# A nanobody against a Sphingomonas DUF1579 protein

The binder covers a surface formed mostly by the β-strands of a DUF1579 domain-containing protein from an unclassified Sphingomonas. Aromatic and methionine side chains lie among charged ones there, bordered by short loops.

Target sequence: MKPLLGRWEAEAVGPDGASTMQCTREFKPVLNGSYIQLSAVWVIGPNRQYEELALFGKGESGLIFHSYTSDGKRSNGVAASALDVDPHAIAFEADMPAGRARMVYWPAGDGAFFFAVESKTKKGWNRFMQHRYTPLPG

Starting nanobody sequence: QVQLQESGGGLVQAGGSLRLSCAASGYTDLFLFIGWYRQAPGKEREFVAAIIYSGSIDYADSVKGRFTISRDNAKNTVYLQMNSLKPEDTAVYYCAAVVGDNPTAAYWGQGTQVTVSS

Computed backbone of the complex, before any changes:
């Protein structure tokens, strides 16, 4: 997860095609380097935001994560391969009621990364979103 | 809090039409995916149609040309127009939405039964 460390921003276009959302992600080592913490924020309007806090650490078969969101939901998942996306992809899979989901990070060039959320289908993966995260100072 | 309420299901003869509605509330600006799945007795839940974040629309191969998904943003409602219905379309139809970047934050409605008689 080393390439993801730091603070990052993306600008996402909303479902109406005209609105924009500011999204930030911060990955930092915590608990004496035993875990990597994600802090994610989506600014969706005046005084409205959606937040996620997650920890990535060792599990039985590789990295695992546990995630908590500001709507009171919890999730967890396991490291997975996404070589179909990029040779350097960092990916995680999780169960959801409709099947299997994948969260994938890969290099976008110029020190940026792409992030996507996908669901498993018979034909492969259906991509719900893709954001381009660029470094933030600080 | 996200809430999804389906309506418009019922019994219809083969060749007929139904329009399903999904009224949505909460975090509607964060819906990266909103669409329809269905589950027939003894089968796995399967994808039907969705409106994806970019405005793109996707359909399962089995419903292309017969089903149309649309959205009314003013009413926060997603519709599934189902034409040329077949007995194999018989299922419980579920509205589903994915919020933010967390797929386990997916929300589901209670489902609406569609029964297509021969």
């Amino acid at each position: 997860m080393k390439p993801l460390l730091g603070r990052w921003e993306a600008e996402a276009v909303g479902p109406d095609g005209a609105s924009t959302m500011q999204c930030t992600r911060e990955f930092k080592p915590v608990l004496n380097g035993s875990y990597i913490q994600l802090s994610a924020v989506w600014v969706i309007g005046p005084n409205r935001q959606y937040e996620e806090l997650a920890l990535f650490g060792k599990g039985e078969s590789g990295l695992i994560f546990h995630s908590y969101t500001s709507d009171g939901k919890r999730s967890n998942g396991v490291a997975a391969s996404a070589l179909d996306v990029d040779p350097h992809a960092i990916a995680f899979e999780a169960d959801m009621p409709a099947g299997r989901a994948r969260m994938v990070y890969w290099p976008a060039g110029d020190g940026a990364f792409f992030f996507a959320v996908e669901s498993k289908t018979k034909k492969g993966w259906n991509r719900f979103m893709q954001h381009r995260y660029t470094p933030l100072p600080g | 809090q996200v809430q999804l309420q389906e309506s418009g299901g019922g019994l219809v003869q083969a060749g007929g039409s139904l329009r399903l509605s999904c009224a949505a509330s909460g975090y509607t600006d964060l819906f990266l995916f909103i669409g329809w799945y269905r589950q027939a007795p003894g089968k796995e839940r399967e994808f039907v149609a969705a409106i994806i974040y970019s405005g793109s629309i996707d359909y399962a191969d089995s419903v292309k040309g017969r089903f149309t998904i649309s959205r009314d943003n003013a009413k926060n409602t997603v519709y599934l127009q189902m034409n040329s219905l077949k007995p194999e379309d018989t299922a419980v139809y579920y509205c589903a939405a994915v919020v933010g970047d967390n797929p386990t934050a997916a929300y589901w409605g209670q489902g609406t039964q569609v029964t297509v008689s021969s």

Residues are numbered sequentially along each chain, not by an antibody scheme. All structures and binding changes here are computed predictions, not measurements. Each round mutates the best design so far, and only improvements are carried forward.

## CDR1 and CDR3 across the strands

Round 1 makes D29Y in CDR1, where the binder's Asp29 forms a salt bridge with the target's Arg48. Under D29Y, predicted binding is essentially unaffected. Tyr29 hydrogen-bonds to the target's Ser19 and rests against Met21 and Ile44, which may offset the lost charge pair.

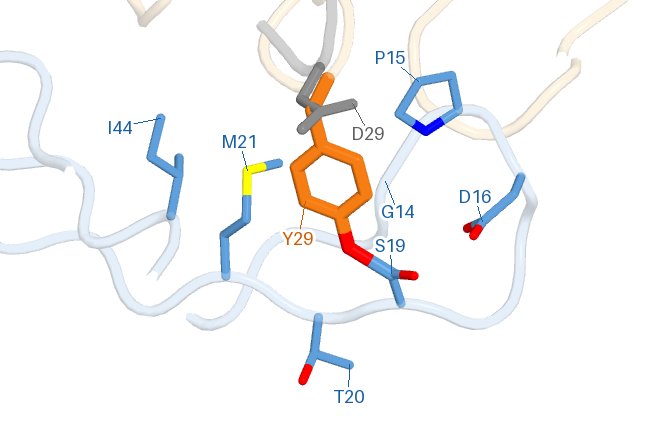
D29Y near the target's Ser19, Met21 and Ile44, with the old side chain gray, the new one orange and target residues blue. Here and below, any dashes link polar atoms that lie close in one sampled model; only those that persist from model to model count as bonds in the text.

Round 2 pairs G100F with T104I in CDR3. Gly100 only grazes the target's Trp42 and Tyr50, while Thr104 hydrogen-bonds to its Ser75. This variant is predicted to underperform the best design so far. It has no reliable pose, so neither mutation can be singled out, though crowding and a lost hydrogen bond are both plausible.

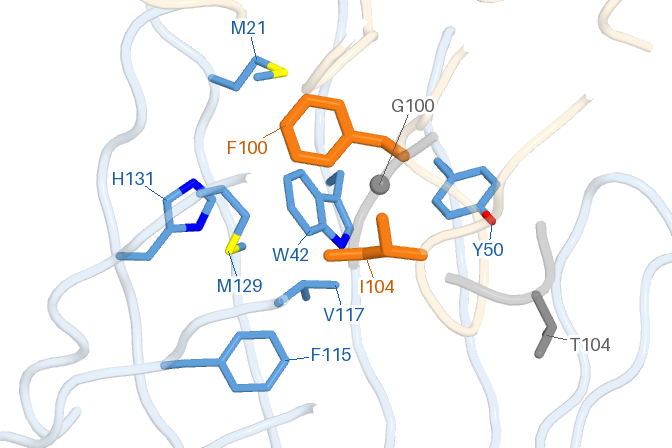
G100F and T104I laid onto the earlier pose, with the target's Trp42, Tyr50 and Phe115.

Round 3 reverses a CDR3 charge with D101K. Asp101 forms a salt bridge with the target's Arg25 and touches Trp42 and Phe115, with the like-charged Glu52 nearby. If tested, D101K is expected to come out behind the best design so far. Its placement is uncertain, but facing Arg25 with a positive charge probably costs more than any attraction to Glu52 returns.

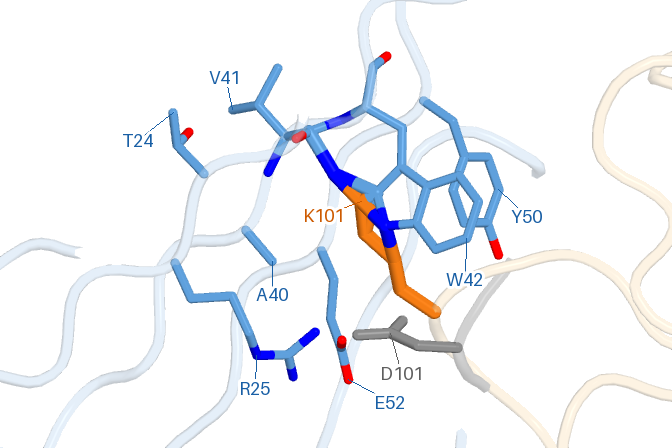
D101K with the target's Arg25, Trp42 and Glu52.

Round 4 makes F33T in CDR1, where Phe33 lies against the target's Phe128. With F33T, the binder is predicted to grip the target less well. No dependable pose emerges, but a short, polar threonine seems unlikely to replace the contact between two rings.

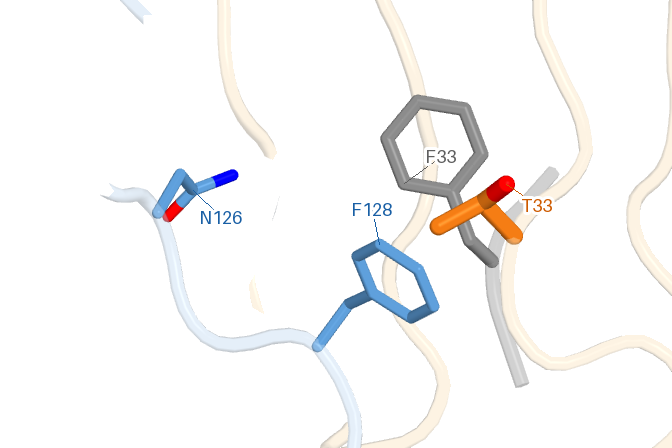
F33T beside the target's Asn126 and Phe128.

Round 5 makes L30W in CDR1. Leu30 nestles among the target's Met21, Trp42, Ile44 and Tyr50. L30W strongly disfavors binding in the prediction. The complex cannot be modelled with confidence; this hydrophobic patch may have too little room for a rigid double ring.

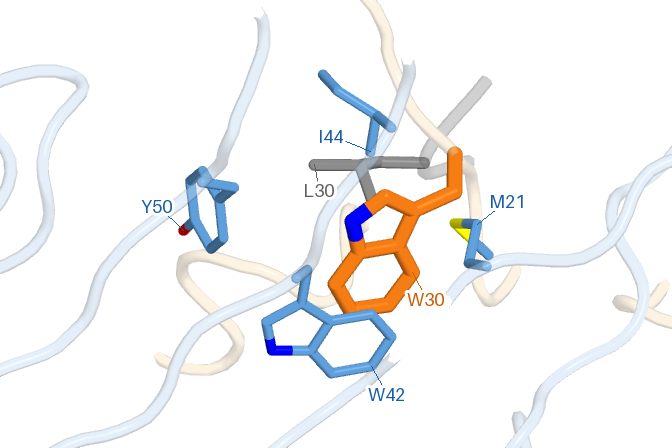
L30W laid onto the earlier pose, among the target's Met21, Trp42, Ile44 and Tyr50.

Round 6 makes G100Y, replacing the glycine that skims the target's Trp42 and Tyr50. G100Y pushes predicted binding sharply downward, and the pose is again unresolved. Both aromatic replacements here accompany losses, suggesting that CDR3 needs glycine's small size or backbone freedom. Sparse contacts need not mean spare room.

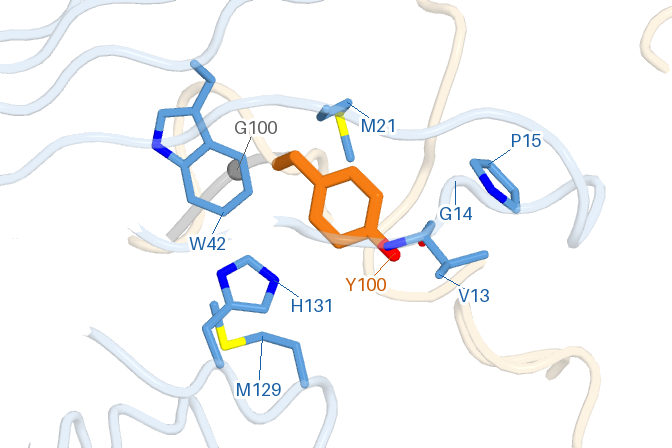
G100Y laid onto the earlier pose, with the target's Met21, Trp42 and Met129.

## CDR2 and its neighboring loops

Round 7 makes Y53R in CDR2. Tyr53 hydrogen-bonds to the backbone of the target's Val13 and leans on Gly14 and Met21. Under Y53R, predicted binding is better, and the mutation is kept. Arg53 makes only faint contact with the target's Phe128, Met129 and His131, while the binder's Thr104 gains contact with the target's Asp95. These contacts do not readily explain the improvement.

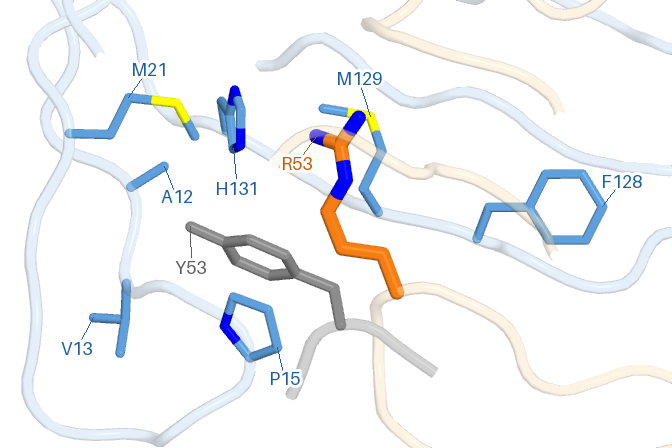
Y53R with the target's Val13, Phe128, Met129 and His131.

Round 8 makes L30A, shortening the leucine that contacts the target's Met21, Trp42, Ile44 and Tyr50. The L30A binder is predicted to fall short of the best design so far. Ala30 reaches only Ile44, and the binder's Arg53 now meets the target's Val13, Gly14 and Met21. Alanine probably underfills a space that tryptophan overfills.

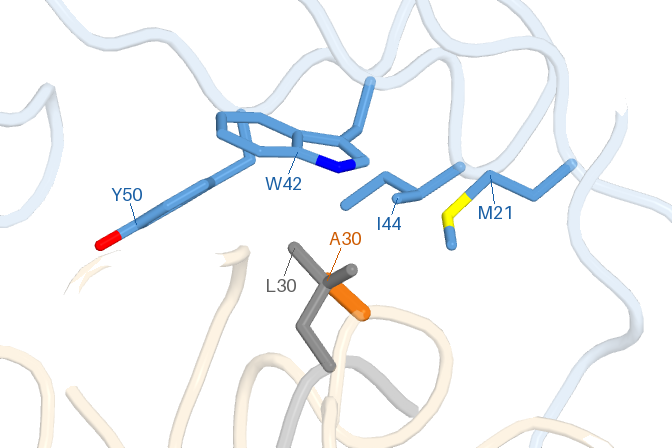
L30A facing the target's Met21, Trp42, Ile44 and Tyr50.

Round 9 makes I52P in CDR2, where Ile52 sits against the target's Phe128. I52P is expected to come out ahead of the best design so far, and it joins Y53R. Pro52 keeps the Phe128 contact. In CDR3, Asn102 now touches the target's Glu52, while Thr104 loses its hydrogen bond to the target's Ser75. Proline restricts the backbone and may hold CDR2 in a shape suited to the Phe128 strand.

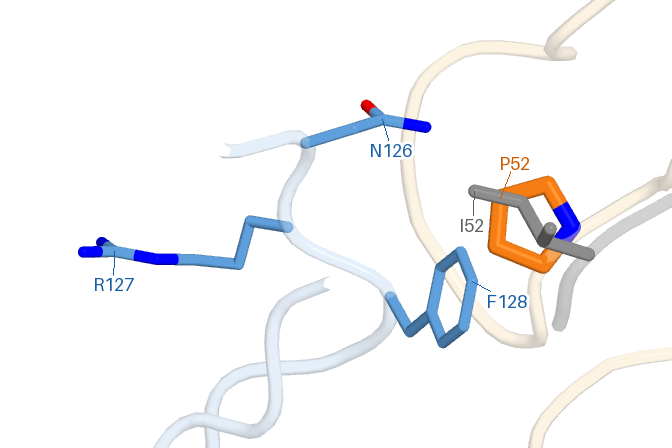
I52P beside the target's Asn126, Arg127 and Phe128.

Round 10 combines T104D and Y107V in CDR3. Thr104 now only brushes the target's Arg74, Ser75, Met96 and Pro97, whereas Tyr107 hydrogen-bonds to its Asp71 and lies along Lys73. With both mutations, the modelled grip is far weaker. Asp104 touches Ser75 and hydrogen-bonds to the backbone of the target's Asn76, but Val107 loses Asp71 and scarcely reaches Lys73. Losing the tyrosine is a plausible cause, although neither mutation is tried alone.

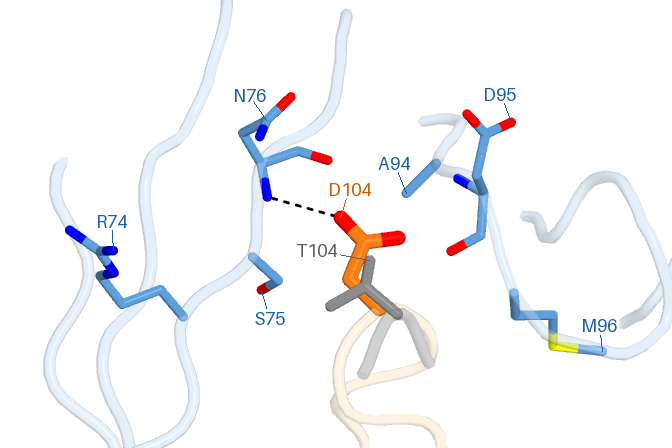
T104D near the target's Ser75, Asn76 and Asp95.

Round 11 makes P52Q and R53T. Pro52 rests on the target's Phe128, and the backbones of Arg53 and Phe128 share a hydrogen bond. The pair strongly disfavors predicted binding. Gln52 retains Phe128 and bonds to the backbone of the target's Arg127, while Thr53 lies against its Val13 and Gly14. The binder's residues 53 and 54 both lose their backbone bonds to Phe128, which may account for the drop, whichever mutation is responsible.

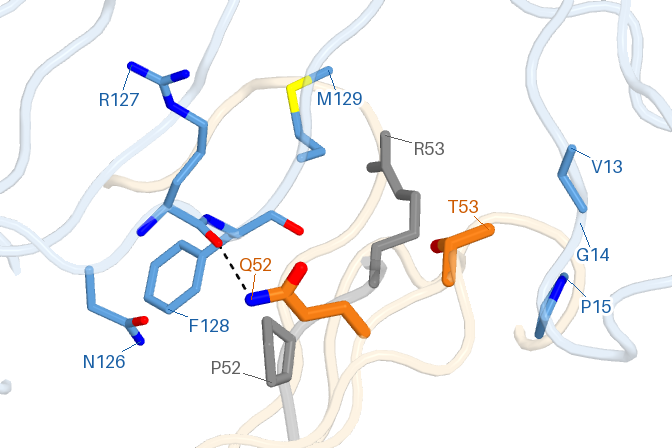
P52Q and R53T with the target's Val13, Gly14, Arg127 and Phe128.

Round 12 makes P52D and S54D. Pro52 contacts the ring of the target's Phe128, and Ser54 pairs with its backbone. Together, the mutations send predicted binding steeply downward. There is no trustworthy pose, but two carboxylates near a nonpolar ring could be costly to strip of water, and the proline's constraint is gone too.

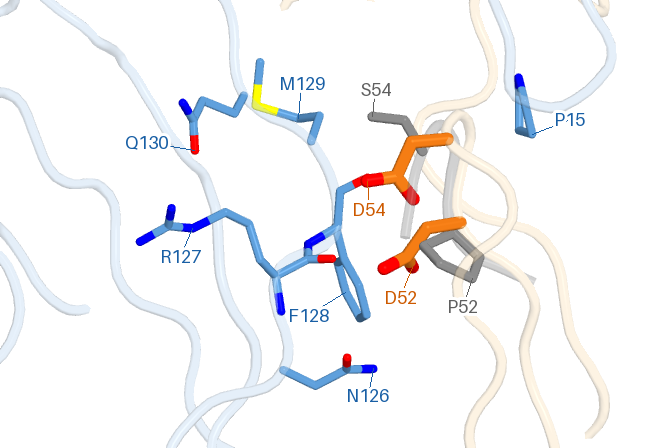
P52D and S54D laid onto the earlier pose, with the target's Arg127, Phe128 and Met129.

## The rim of the interface

Round 13 combines D29S in CDR1 with T104G in CDR3. In the current model, Asp29 only grazes the target's Ser19 and Met21, and Thr104 remains loosely near its Ser75 and Met96. Under these mutations, predicted binding improves, and both are kept. Ser29 and Gly104 make little contact themselves, but the binder's Phe33, Arg53 and Asp58 gain contacts with the target's Met96, Met129 and Asn126, respectively, while a salt bridge from the binder's Asp61 to the target's Lys122 disappears. Smaller side chains may let the loops settle better, though the credit cannot be divided.

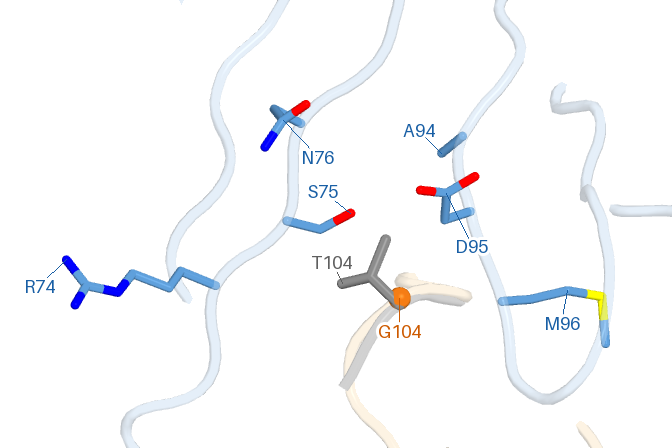
T104G near the target's Arg74, Ser75 and Asp95.

Round 14 makes D58N in CDR2, where Asp58 touches the target's Asn126. The D58N binder is predicted to match the best design so far, which therefore stays unchanged. Asn58 keeps the same contact, suggesting that the charge matters little here.

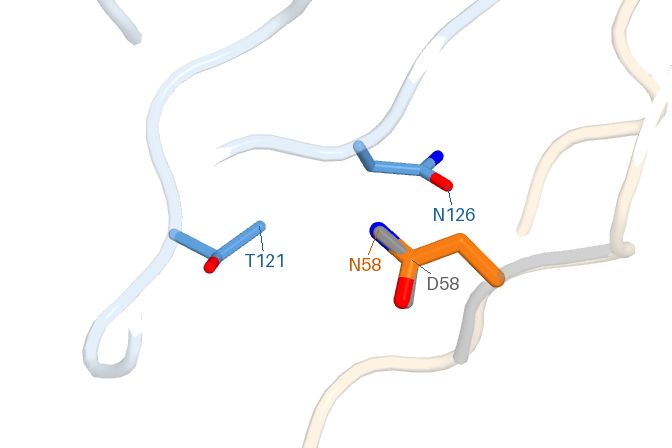
D58N beside the target's Thr121 and Asn126.

## The hydrophobic contacts of CDR1 and their surroundings

Round 15 makes F33Y and R53L. Phe33 sits among the target's Met96, Pro97 and Phe128; Arg53 contacts its Gly14, Met129 and His131 and bonds to the Phe128 backbone. This pair should, by prediction, trail the best design so far. Tyr33 loses Pro97, Leu53 lies against the target's Gly14 and Pro15, and both CDR2 backbone bonds to Phe128 disappear. Either mutation could be disturbing that pairing.

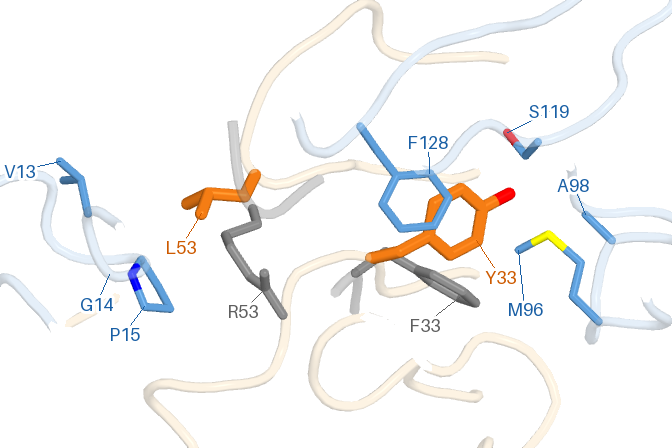
F33Y and R53L with the target's Gly14, Pro15, Met96 and Phe128.

Round 16 makes F33Y alone, adding a hydroxyl to the ring that meets the target's Met96, Pro97 and Phe128. With F33Y, the predicted grip is weaker. Tyr33 keeps those contacts and hydrogen-bonds to the backbone of the target's Ala98, but the binder's Arg53 loses its bond to Phe128 and its contact with Met129. Accommodating the hydroxyl may shift the binder at CDR2's expense. Since F33Y suffices for a loss, the previous round says little about R53L.

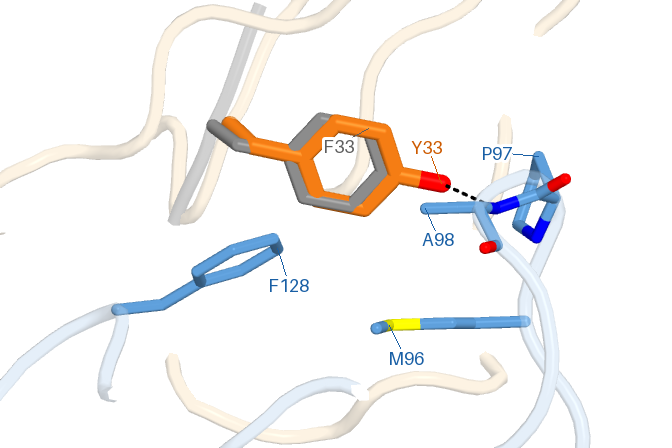
F33Y among the target's Met96, Pro97, Ala98 and Phe128.

Round 17 makes L30M, replacing the leucine set among the target's Met21, Trp42, Ile44 and Tyr50. L30M has a roughly neutral influence on predicted binding, so leucine stays. Met30 keeps all these partners except Met21. Unlike alanine or tryptophan, methionine is close to leucine in size, which probably explains the tolerance.

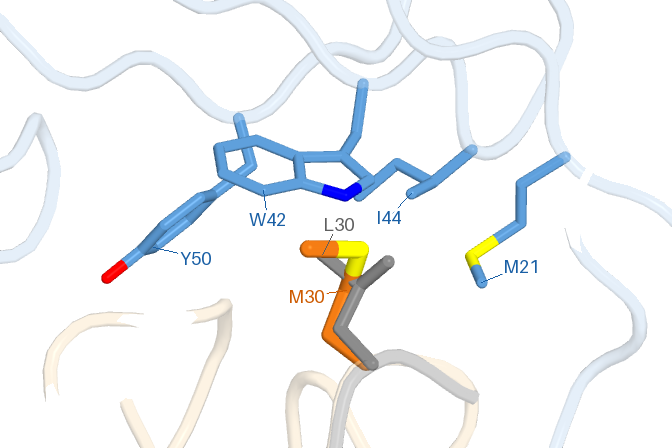
L30M among the target's Met21, Trp42, Ile44 and Tyr50.

Round 18 combines F33Y with D58N. Phe33 contacts the target's Met96, Pro97 and Phe128, and Asp58 its Asn126. The combination moves predicted binding downward. Tyr33 again bonds to the backbone of the target's Ala98 but loses Pro97, and Asn58 hardly reaches Asn126. Given the results for each mutation alone, F33Y is the likelier cause.

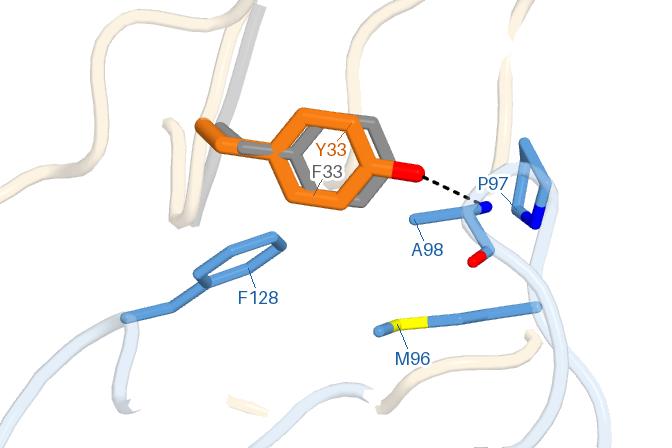
F33Y with the target's Met96, Pro97, Ala98 and Phe128.

## What the target wants from a binder

The best design overall comes from round 13 and carries D29S, I52P, Y53R and T104G. It is predicted to bind far better than the starting nanobody, with a confidently modelled interface.

Final sequence: QVQLQESGGGLVQAGGSLRLSCAASGYTSLFLFIGWYRQAPGKEREFVAAIPRSGSIDYADSVKGRFTISRDNAKNTVYLQMNSLKPEDTAVYYCAAVVGDNPGAAYWGQGTQVTVSS

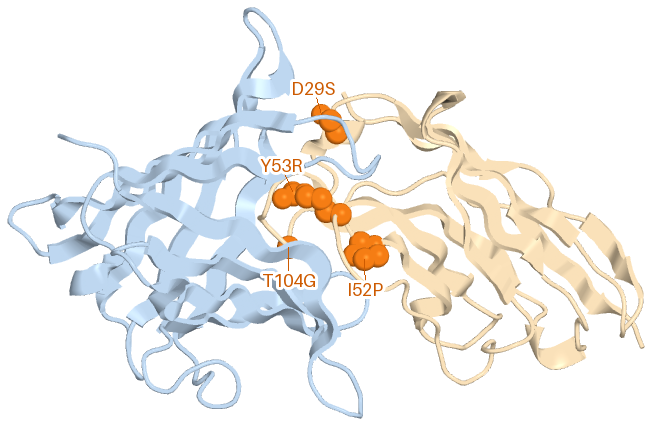
The final complex, with the target pale blue, the binder pale orange and side chains that differ from the start as orange spheres.

In CDR1, the predictions favor a medium hydrophobic side chain, leucine or methionine, at position 30 against the target's Trp42, Ile44 and Tyr50. At position 33 they favor phenylalanine, between the target's Met96, Pro97 and Phe128. In CDR2 they favor Pro52 and Arg53, with the backbone at 53 and 54 paired to the target's Phe128.

In CDR3 they favor Gly100 and an acidic residue at 101 facing the target's Arg25. Tyr107, bonded to the target's Asp71, looks worth keeping, although it is only changed as part of a pair. Ser29 and Gly104 are likewise supported only together, while position 58 accepts aspartate or asparagine.

The predictions argue against aromatic bulk at 100, lysine at 101, tryptophan or alanine at 30, threonine or tyrosine at 33, and aspartates at both 52 and 54. Several variants add a hydrogen bond and still fare worse, so a new contact should be weighed against what the rest of the interface gives up.